Fitting a nanobody to a Weissella metal-sulfur cluster biosynthetic enzyme

The site on this metal-sulfur cluster biosynthetic enzyme from Weissella poses a problem of mixed chemistry. Small alanines and larger nonpolar side chains offer surfaces to cover, but charged groups lie among them, and burying a charge without a partner is costly. A binder has to accommodate both. Nothing here has been made or assayed, so every structure and outcome is a computed prediction.

Target sequence: MLLRAEIAARLATVEDPELRCDIVALGLIYNIEVVNQQAIITLTWTMLGCPLTDLLEKRIRRAVLASSAIELVAFRVVWTPRWHKDMMTPYAKMLLGVK

Starting nanobody: QVQLVESGGGLVQAGGSLRLSCAASGFTGPVWRMEWYRQAPGKEREGLALILDPGHGTRYADSVKGRFTISRDNAKNTVYLQMNSLKPEDTAVYYCNVYTVSESGPIENYWGQGTQVTVSA

Here is the predicted structure of the unmutated complex.
């Protein structure tokens, strides 16, 4: 539990560069698992073919690997449940002008 | 069993200060992110400030930057909002929201019941 919380805090330092809002507040992170010093990040994107996915995955990997307890990062990109705007926190909705 | 209790609200004159507290209890996992929000009558709830643990930084809404300061006391499992230079437009119910994790599953967050802040001209 403590290591999962550290990883969550590190993920919250990663912002979408266009929206200037962290990926946790955007509702993109569905799960965090730690198995044998590997962090498995289950996440989604707002649409297929998002041009920022490679950049954001690099930033996520860098943020999570800054933890000395993690040696590897794996991503599980999922599309179920489908992302929608109500998965954003009220903070993210306010920043983006979404009602 | 999870409880978030905001306190420190009240009536204050414009230009004054208040310090809000949000005491968190009953969590089985670590609290790693804490946020302050407010909601005025007839308006949408707005985010004001957040703090990440362990010391991964803070962020503020432009409307309160320079006037409000978020902090936490890990020993008391409590987050604070120091509000200075208060204005009548700061009148609202103030809520805390905290994030935790369990052993597995999604990230969870919990809301407090709120504390009223009223700023008179």
């Amino acid at each position: 539990m403590l290591l999962r919380a550290e990883i969550a805090a590190r993920l919250a330092t990663v912002e979408d560069p266009e929206l200037r809002c962290d990926i946790v507040a955007l509702g993109l992170i569905y799960n965090i698992e730690v198995v044998n010093q590997q962090a498995i990040i289950t996440l989604t994107w707002t649409m297929l073919g998002c041009p920022l996915t490679d950049l954001l995955e690099k930033r996520i990997r860098r943020a999570v690997l800054a933890s000395s307890a993690i040696e590897l990062v794996a991503f599980r990109v999922v599309w179920t449940p489908r992302w929608h705007k109500d998965m954003m926190t009220p903070y993210a909705k306010m920043l983006l002008g979404v009602k | 069993q999870v409880q978030l209790v905001e306190s420190g609200g009240g009536l204050v004159q414009a230009g004054g200060s208040l310090r809000l507290s949000c005491a968190a209890s009953g969590f089985t996992g670590p609290v790693w992110r804490m946020e302050w929000y407010r909601q005025a009558p007839g308006k949408e709830r707005e985010g004001l400030a957040l703090i990440l643990d362990p010391g991964h930084g803070t962020r503020y809404a432009d409307s309160v930057k320079g006037r409000f300061t978020i902090s936490r006391d890990n020993a008391k499992n409590t987050v604070y909002l120091q509000m200075n230079s208060l204005k009548p437009e700061d009148t609202a119910v103030y809520y805390c929201n905290v994030y935790t994790v369990s052993e597995s599953g999604p990230i969870e967050n919990y809301w407090g019941q709120g504390t009223q802040v009223t700023v008179s001209a």

Residues are numbered sequentially along each chain, without antibody numbering conventions. The nanobody has three binding loops, CDR1 to CDR3, on a supporting framework.

In the starting model, the binder's Pro30, Trp32, Leu52, His56 and Val101 lie along the beginning of the target chain, including the helix from Arg4 to Thr13. Binder Arg33 and Arg59 form salt bridges with target Asp22 and Glu15, respectively. Binder Tyr37, Leu50, Tyr99 and Trp111 cover the target's Thr89, Pro90 and Tyr91. Each mutant is built from the running best and compared with it, beginning with this design.

What does Pro54→Asp do in the binder's CDR2?

Prediction: Binding is expected to stay about the same. Neither proline nor aspartate keeps a steady hold on the target, so the new charge has no evident partner. Binder Tyr37 loses its hydrogen bond to the backbone of target Tyr91 with little apparent cost. The starting design remains the running best.

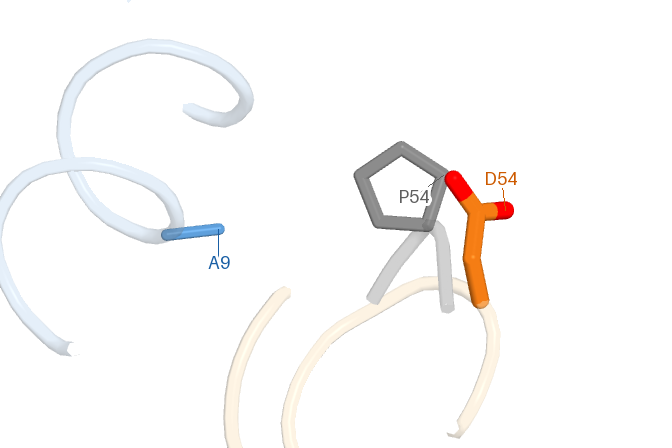
Pro54→Asp near target Ala9, with the old side chain gray, the new one orange and target residues blue, as in every close-up. Dashes in these pictures mark polar contacts in a single prediction; some don't hold up in repeat predictions, and the text doesn't count them.

How does Val101→Arg in CDR3 affect the complex?

Prediction: The mutant is predicted to bind far worse. The binder's valine rests against target Arg4 and Ala5, whereas the mutant has no reliable modelled pose. A long, positive side chain may crowd the helix and repel Arg4, although that is only an inference. Valine stays.

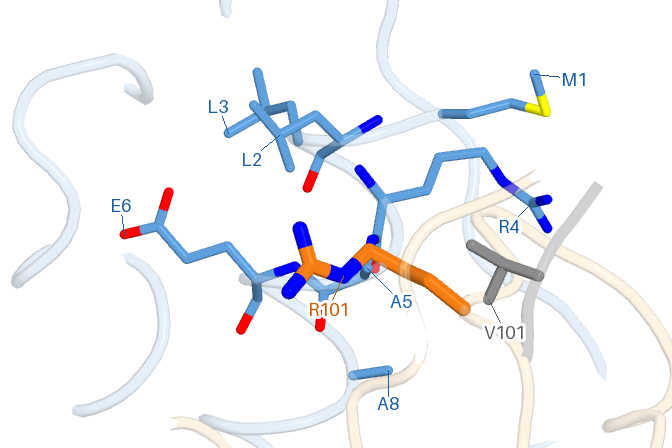
Val101→Arg, with the mutant laid onto the earlier design's pose, beside target residues including Arg4 and Ala5.

What follows from combining Tyr99→Ile and Glu103→Asp in CDR3?

Prediction: The pair is expected to hurt greatly. Beforehand, binder Tyr99 lies against target Thr89, and binder Glu103 only grazes target Met1 and Arg4. Afterward, the nanobody cannot be placed with confidence. One replacement removes an aromatic ring and the other shortens an acid, but their effects cannot be separated here. Neither is kept.

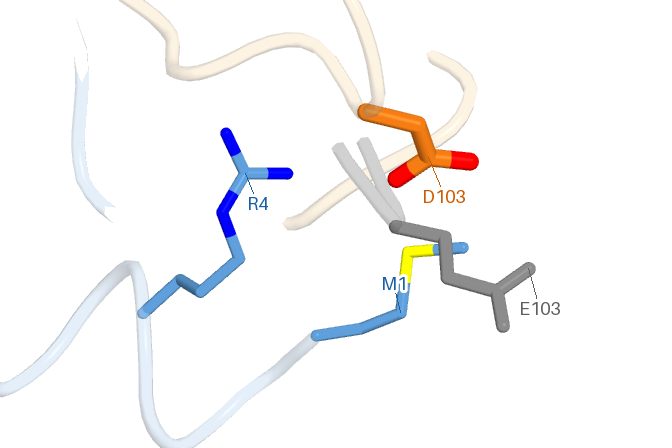
Glu103→Asp with target Met1 and Arg4.

And what about Glu103→Trp on its own?

Prediction: The modelled interaction hardly changes. Tryptophan turns a glancing contact into packing against target Met1, a reasonable partner for a nonpolar ring, and binder Glu46 settles against target Met94. The extra contact brings no clear benefit, so the running best is unchanged.

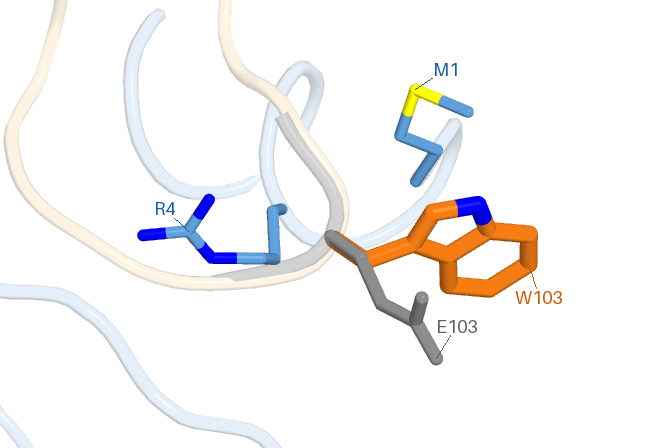
Glu103→Trp with target Met1 and Arg4.

How does the binder fare with Glu46→Tyr in the framework and Asp53→Ser in CDR2?

Prediction: It is predicted to bind better. Glutamate at binder position 46 only brushes target Met94, while tyrosine packs against it, and aromatic rings generally suit methionine. At binder position 53, both aspartate and serine just graze target Ala9, but serine removes a charge from beside a nonpolar residue. Either replacement could account for the gain. Both enter the new running best.

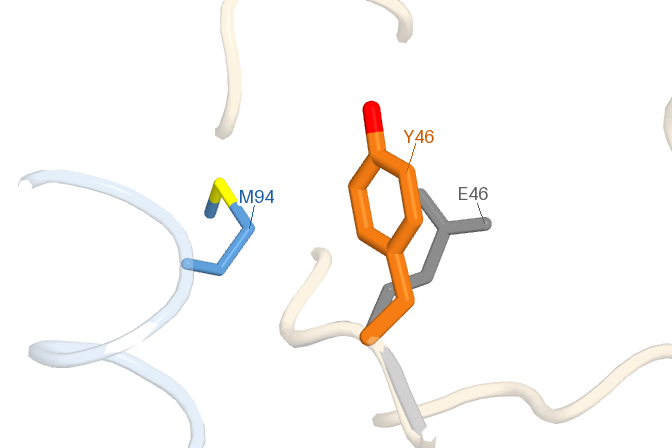
Glu46→Tyr with target Met94.

Does Pro54→Glu in CDR2 make a difference?

Prediction: No appreciable change in binding is expected. Glutamate reaches farther than the aspartate tried earlier, yet like the binder's proline it finds no lasting contact with the target. This position appears to lie outside the working interface. Proline stays.

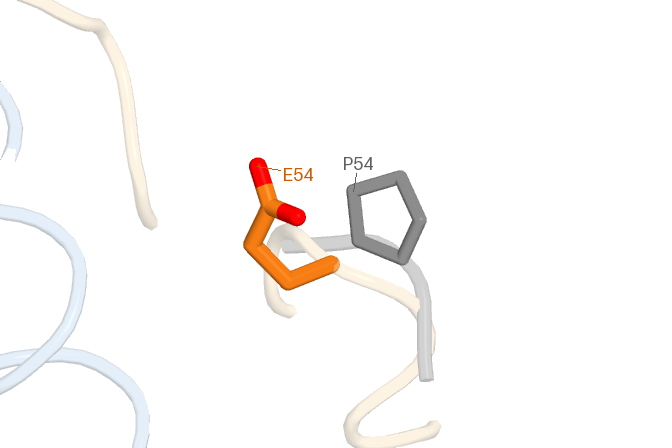
Pro54→Glu, with no target residue close enough to be drawn.

What is the effect of Gly47→Arg in the framework?

Prediction: The computed binding stays roughly level. The binder's glycine scarcely reaches target Met94, while arginine forms a salt bridge with target Asp22 and lies against Tyr91. However, binder Tyr37 loses its hydrogen bond to the Tyr91 backbone, binder Leu50 loses its packing on that residue, and binder His56 leaves target Thr13. Gains and losses may cancel, and the replacement is not kept.

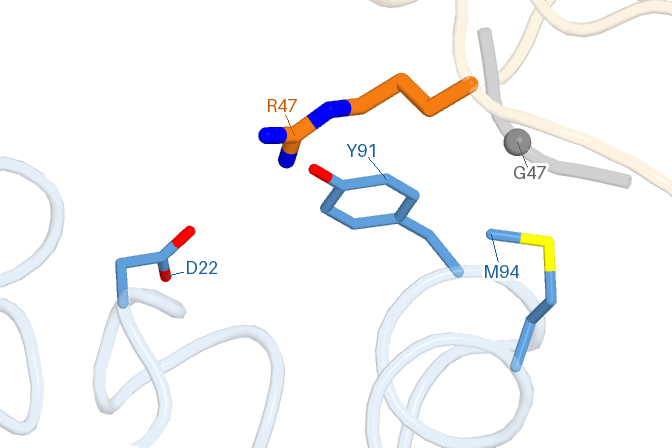
Gly47→Arg with target Asp22, Tyr91 and Met94.

What happens with Tyr99→Gln alone in CDR3?

Prediction: The modelled interaction gets much weaker. The binder's tyrosine covers target Thr89, but with glutamine no dependable pose emerges. Because this replacement comes alone, it points directly to the importance of Tyr99. Its broad, rigid ring may both cover the threonine and support CDR3 in a way that neither glutamine nor the earlier isoleucine can. Tyrosine stays.

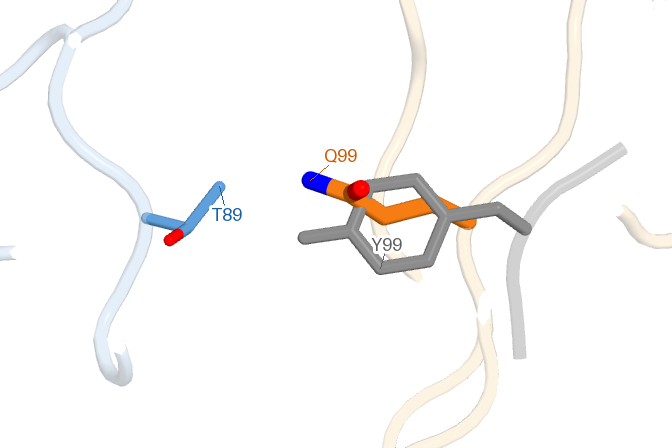
Tyr99→Gln with target Thr89.

How does Pro30→Ser in CDR1 turn out?

Prediction: This replacement is expected to help. The binder's proline packs against target Met1, Leu2 and Ala5. Serine gives up Ala5, keeps the other contacts and adds a hydrogen bond to the Leu2 backbone. Binder Ser53 also comes against target Met1, and binder Glu103 against Leu2. Serine is more flexible than proline and can donate hydrogen bonds, which may let the loops settle around the start of the target chain. Ser30 joins the running best.

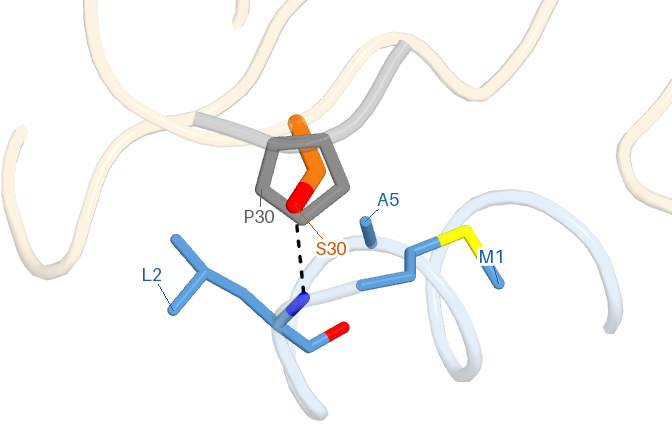
Pro30→Ser with target Met1, Leu2 and Ala5.

What do Ser30→Phe in CDR1 and Tyr46→Leu in the framework do together?

Prediction: This mutant is predicted to bind worse. The binder's phenylalanine still contacts target Met1 and Leu2 but lacks serine's hydrogen bond to the Leu2 backbone. Its leucine packs on target Met94, as tyrosine does. The missing bond is a plausible cause, though a contribution from the smaller side chain at position 46 cannot be excluded. Both replacements are dropped.

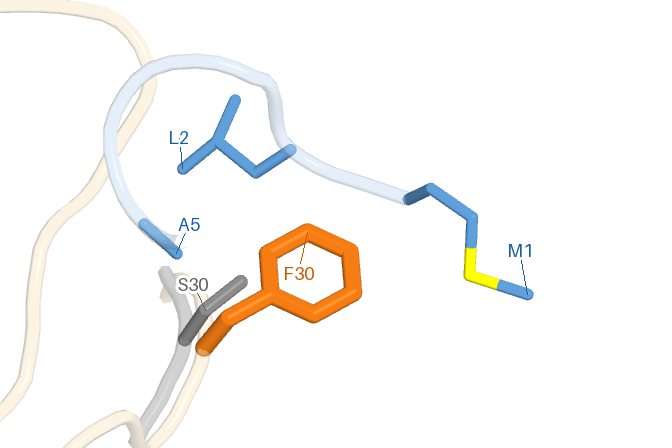
Ser30→Phe with target Met1, Leu2 and Ala5.

Does Leu50→Ile in CDR2 matter?

Prediction: The expected effect on binding is negligible. Both binder side chains rest against target Tyr91. They have the same size and nonpolar character, and the ring seems indifferent to where they branch. The running best keeps leucine.

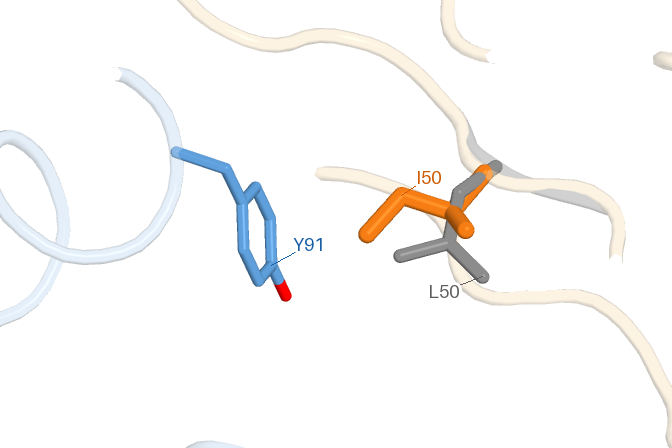
Leu50→Ile with target Tyr91.

What comes of pairing Tyr99→Arg with Ser102→Phe in CDR3?

Prediction: Together they are expected to hurt severely. In the running best, binder Tyr99 covers target Thr89, and binder Ser102 uses its backbone to hydrogen-bond with target Arg4. The mutant yields no trustworthy arrangement to inspect. Losing the tyrosine could be enough, given the glutamine result, so little can be concluded about Phe102. Neither is carried forward.

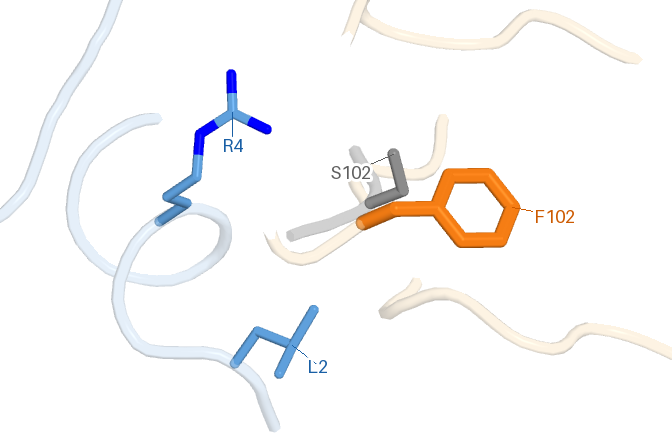
Ser102→Phe with target Leu2 and Arg4.

What does Ser30→Arg do in CDR1?

Prediction: The modelled interaction gets weaker. The binder's arginine packs against target Leu2 and Ala5, but loses serine's contact with Met1 and its hydrogen bond to the Leu2 backbone. Proline and phenylalanine also lack that bond, which suggests that a small polar residue fits this arrangement best. Serine stays.

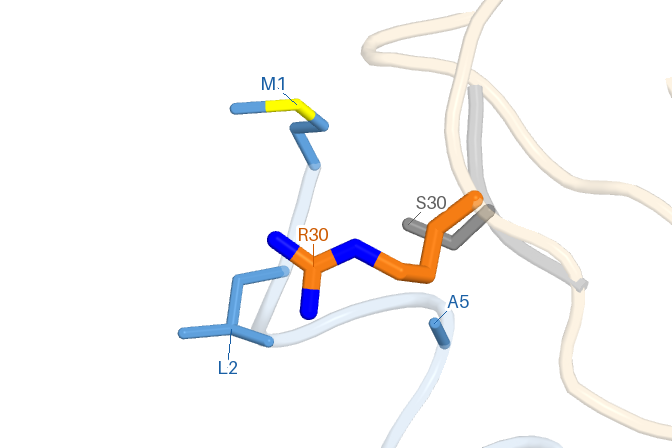
Ser30→Arg with target Met1, Leu2 and Ala5.

How do Ser53→Val in CDR2 and Gly105→Glu in CDR3 affect binding?

Prediction: The mutant is predicted to bind much worse. Binder position 53 still packs on target Met1, and the backbone of binder position 105 still hydrogen-bonds with target Arg4. The only loss is between binder Ser30 and Met1, so the contacts do not explain a drop this large. Replacing glycine could strain the loop, or valine could crowd its neighbors, but neither is tested alone. Both are set aside.

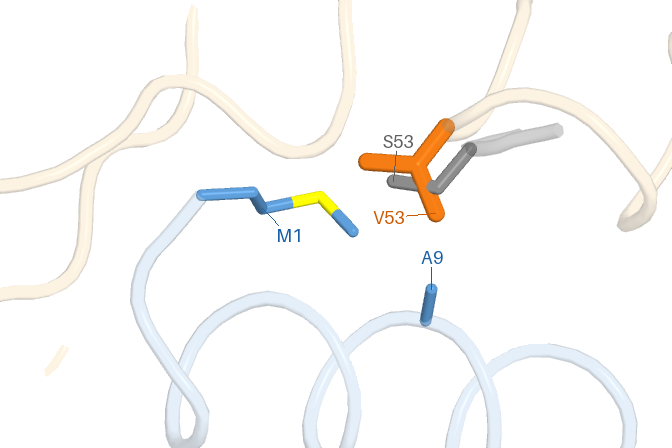
Ser53→Val with target Met1 and Ala9.

What is the result of Tyr46→Arg in the framework?

Prediction: Modelled binding is much the same. The binder's tyrosine packs against target Met94, while arginine makes no persistent contact. That packing therefore seems dispensable, and the earlier gain from Glu46→Tyr with Asp53→Ser may owe more to removing one or both acids. Tyrosine remains in the running best.

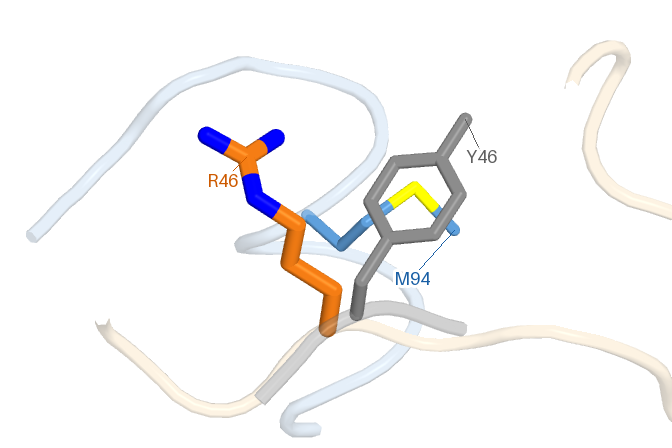
Tyr46→Arg with target Met94.

How does Leu50→Tyr in CDR2 compare?

Prediction: Binding is expected to be about equal. The binder's tyrosine preserves leucine's packing on target Tyr91 and adds a hydrogen bond to target Asp22. That bond may merely replace one the aspartate would make with water. Leucine is retained.

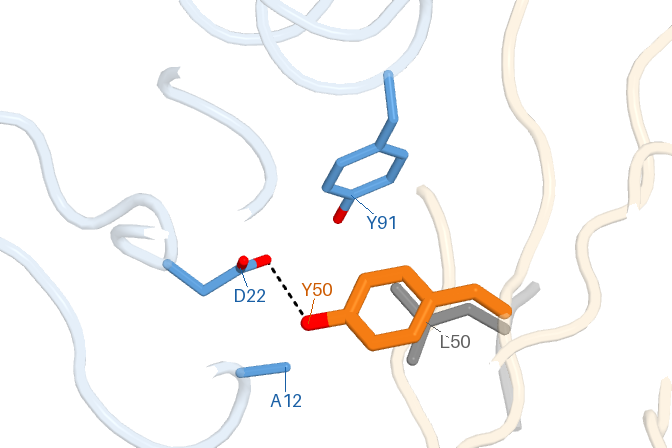
Leu50→Tyr with target Ala12, Asp22 and Tyr91.

What does Pro106→Arg do in CDR3?

Prediction: The modelled interaction gets stronger. The binder's proline has no steady contact, and arginine only skims target Tyr30 and Asn31, but the neighboring residues gain hydrogen bonds. The backbone of binder Glu103 bonds to target Arg4, that of Ser104 to target Asn31, and that of Gly105 to the backbone of target Ile32. Meanwhile, binder Ser30 loses its packing on target Met1 and Leu2, along with its hydrogen bond. Removing proline's constraint may free CDR3 to lie along the target's strand, and this could matter more than the arginine itself. The mutant becomes the running best.

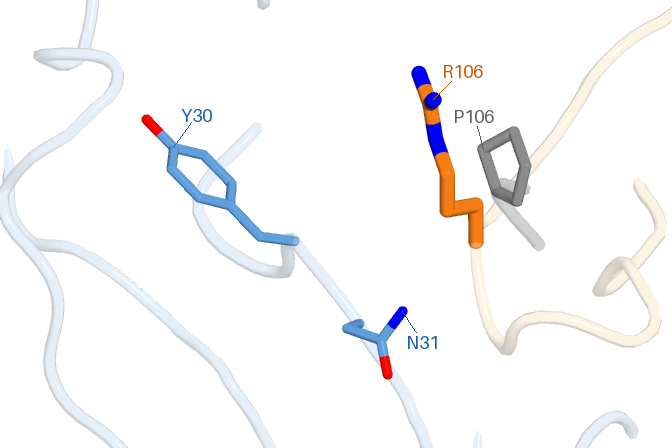
Pro106→Arg with target Tyr30 and Asn31.

The best design overall carries Pro30→Ser, Glu46→Tyr, Asp53→Ser and Pro106→Arg. It is predicted to bind far better than the starting nanobody, and its interface is modelled with confidence.

Final sequence: QVQLVESGGGLVQAGGSLRLSCAASGFTGSVWRMEWYRQAPGKERYGLALILSPGHGTRYADSVKGRFTISRDNAKNTVYLQMNSLKPEDTAVYYCNVYTVSESGRIENYWGQGTQVTVSA

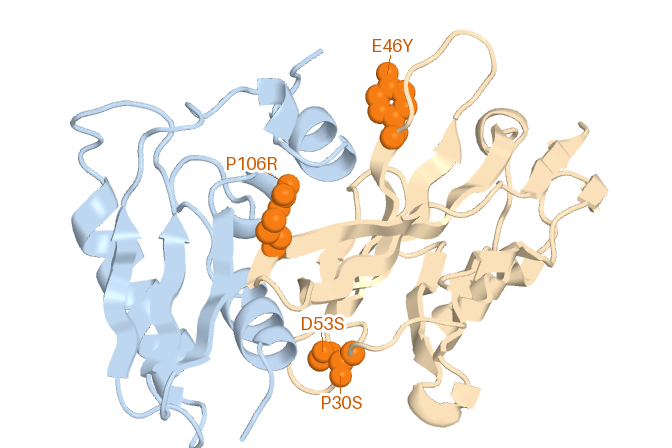
The whole final complex, with the target pale blue, the binder pale orange and the side chains that differ from the start as orange spheres.

The predictions favor a binder that keeps Tyr99 against target Thr89 and a compact, nonpolar Val101 beside target Arg4. They also favor a CDR3 without proline at 106, whose backbone can hydrogen-bond with target Arg4, Asn31 and Ile32 while binder Ile107 packs on target Ile29 and Ile32. Serine is preferred at binder position 30, although its contacts disappear once CDR3 engages the strand.

Several other contacts support the final model, though no mutant tests them directly. Binder Trp32, Leu52 and His56 cover the alanine-rich helix, and Tyr37 and Trp111 supply aromatic surfaces at target Pro90, with Tyr37 also meeting Tyr91. Binder Arg33 and Arg59 provide positive charge for target Asp22, and Arg59 also pairs with Glu15.

Binder position 50 accepts leucine, isoleucine or tyrosine against target Tyr91, position 46 accepts tyrosine or arginine, and position 54 tolerates either acid. The predictions argue against replacing Tyr99, putting arginine at 101 or 30, combining Phe30 with Leu46 or Val53 with Glu105, and restoring both acids at 46 and 53. An added salt bridge or hydrogen bond does not by itself improve predicted binding, so each replacement is best judged by its effect on the whole interface.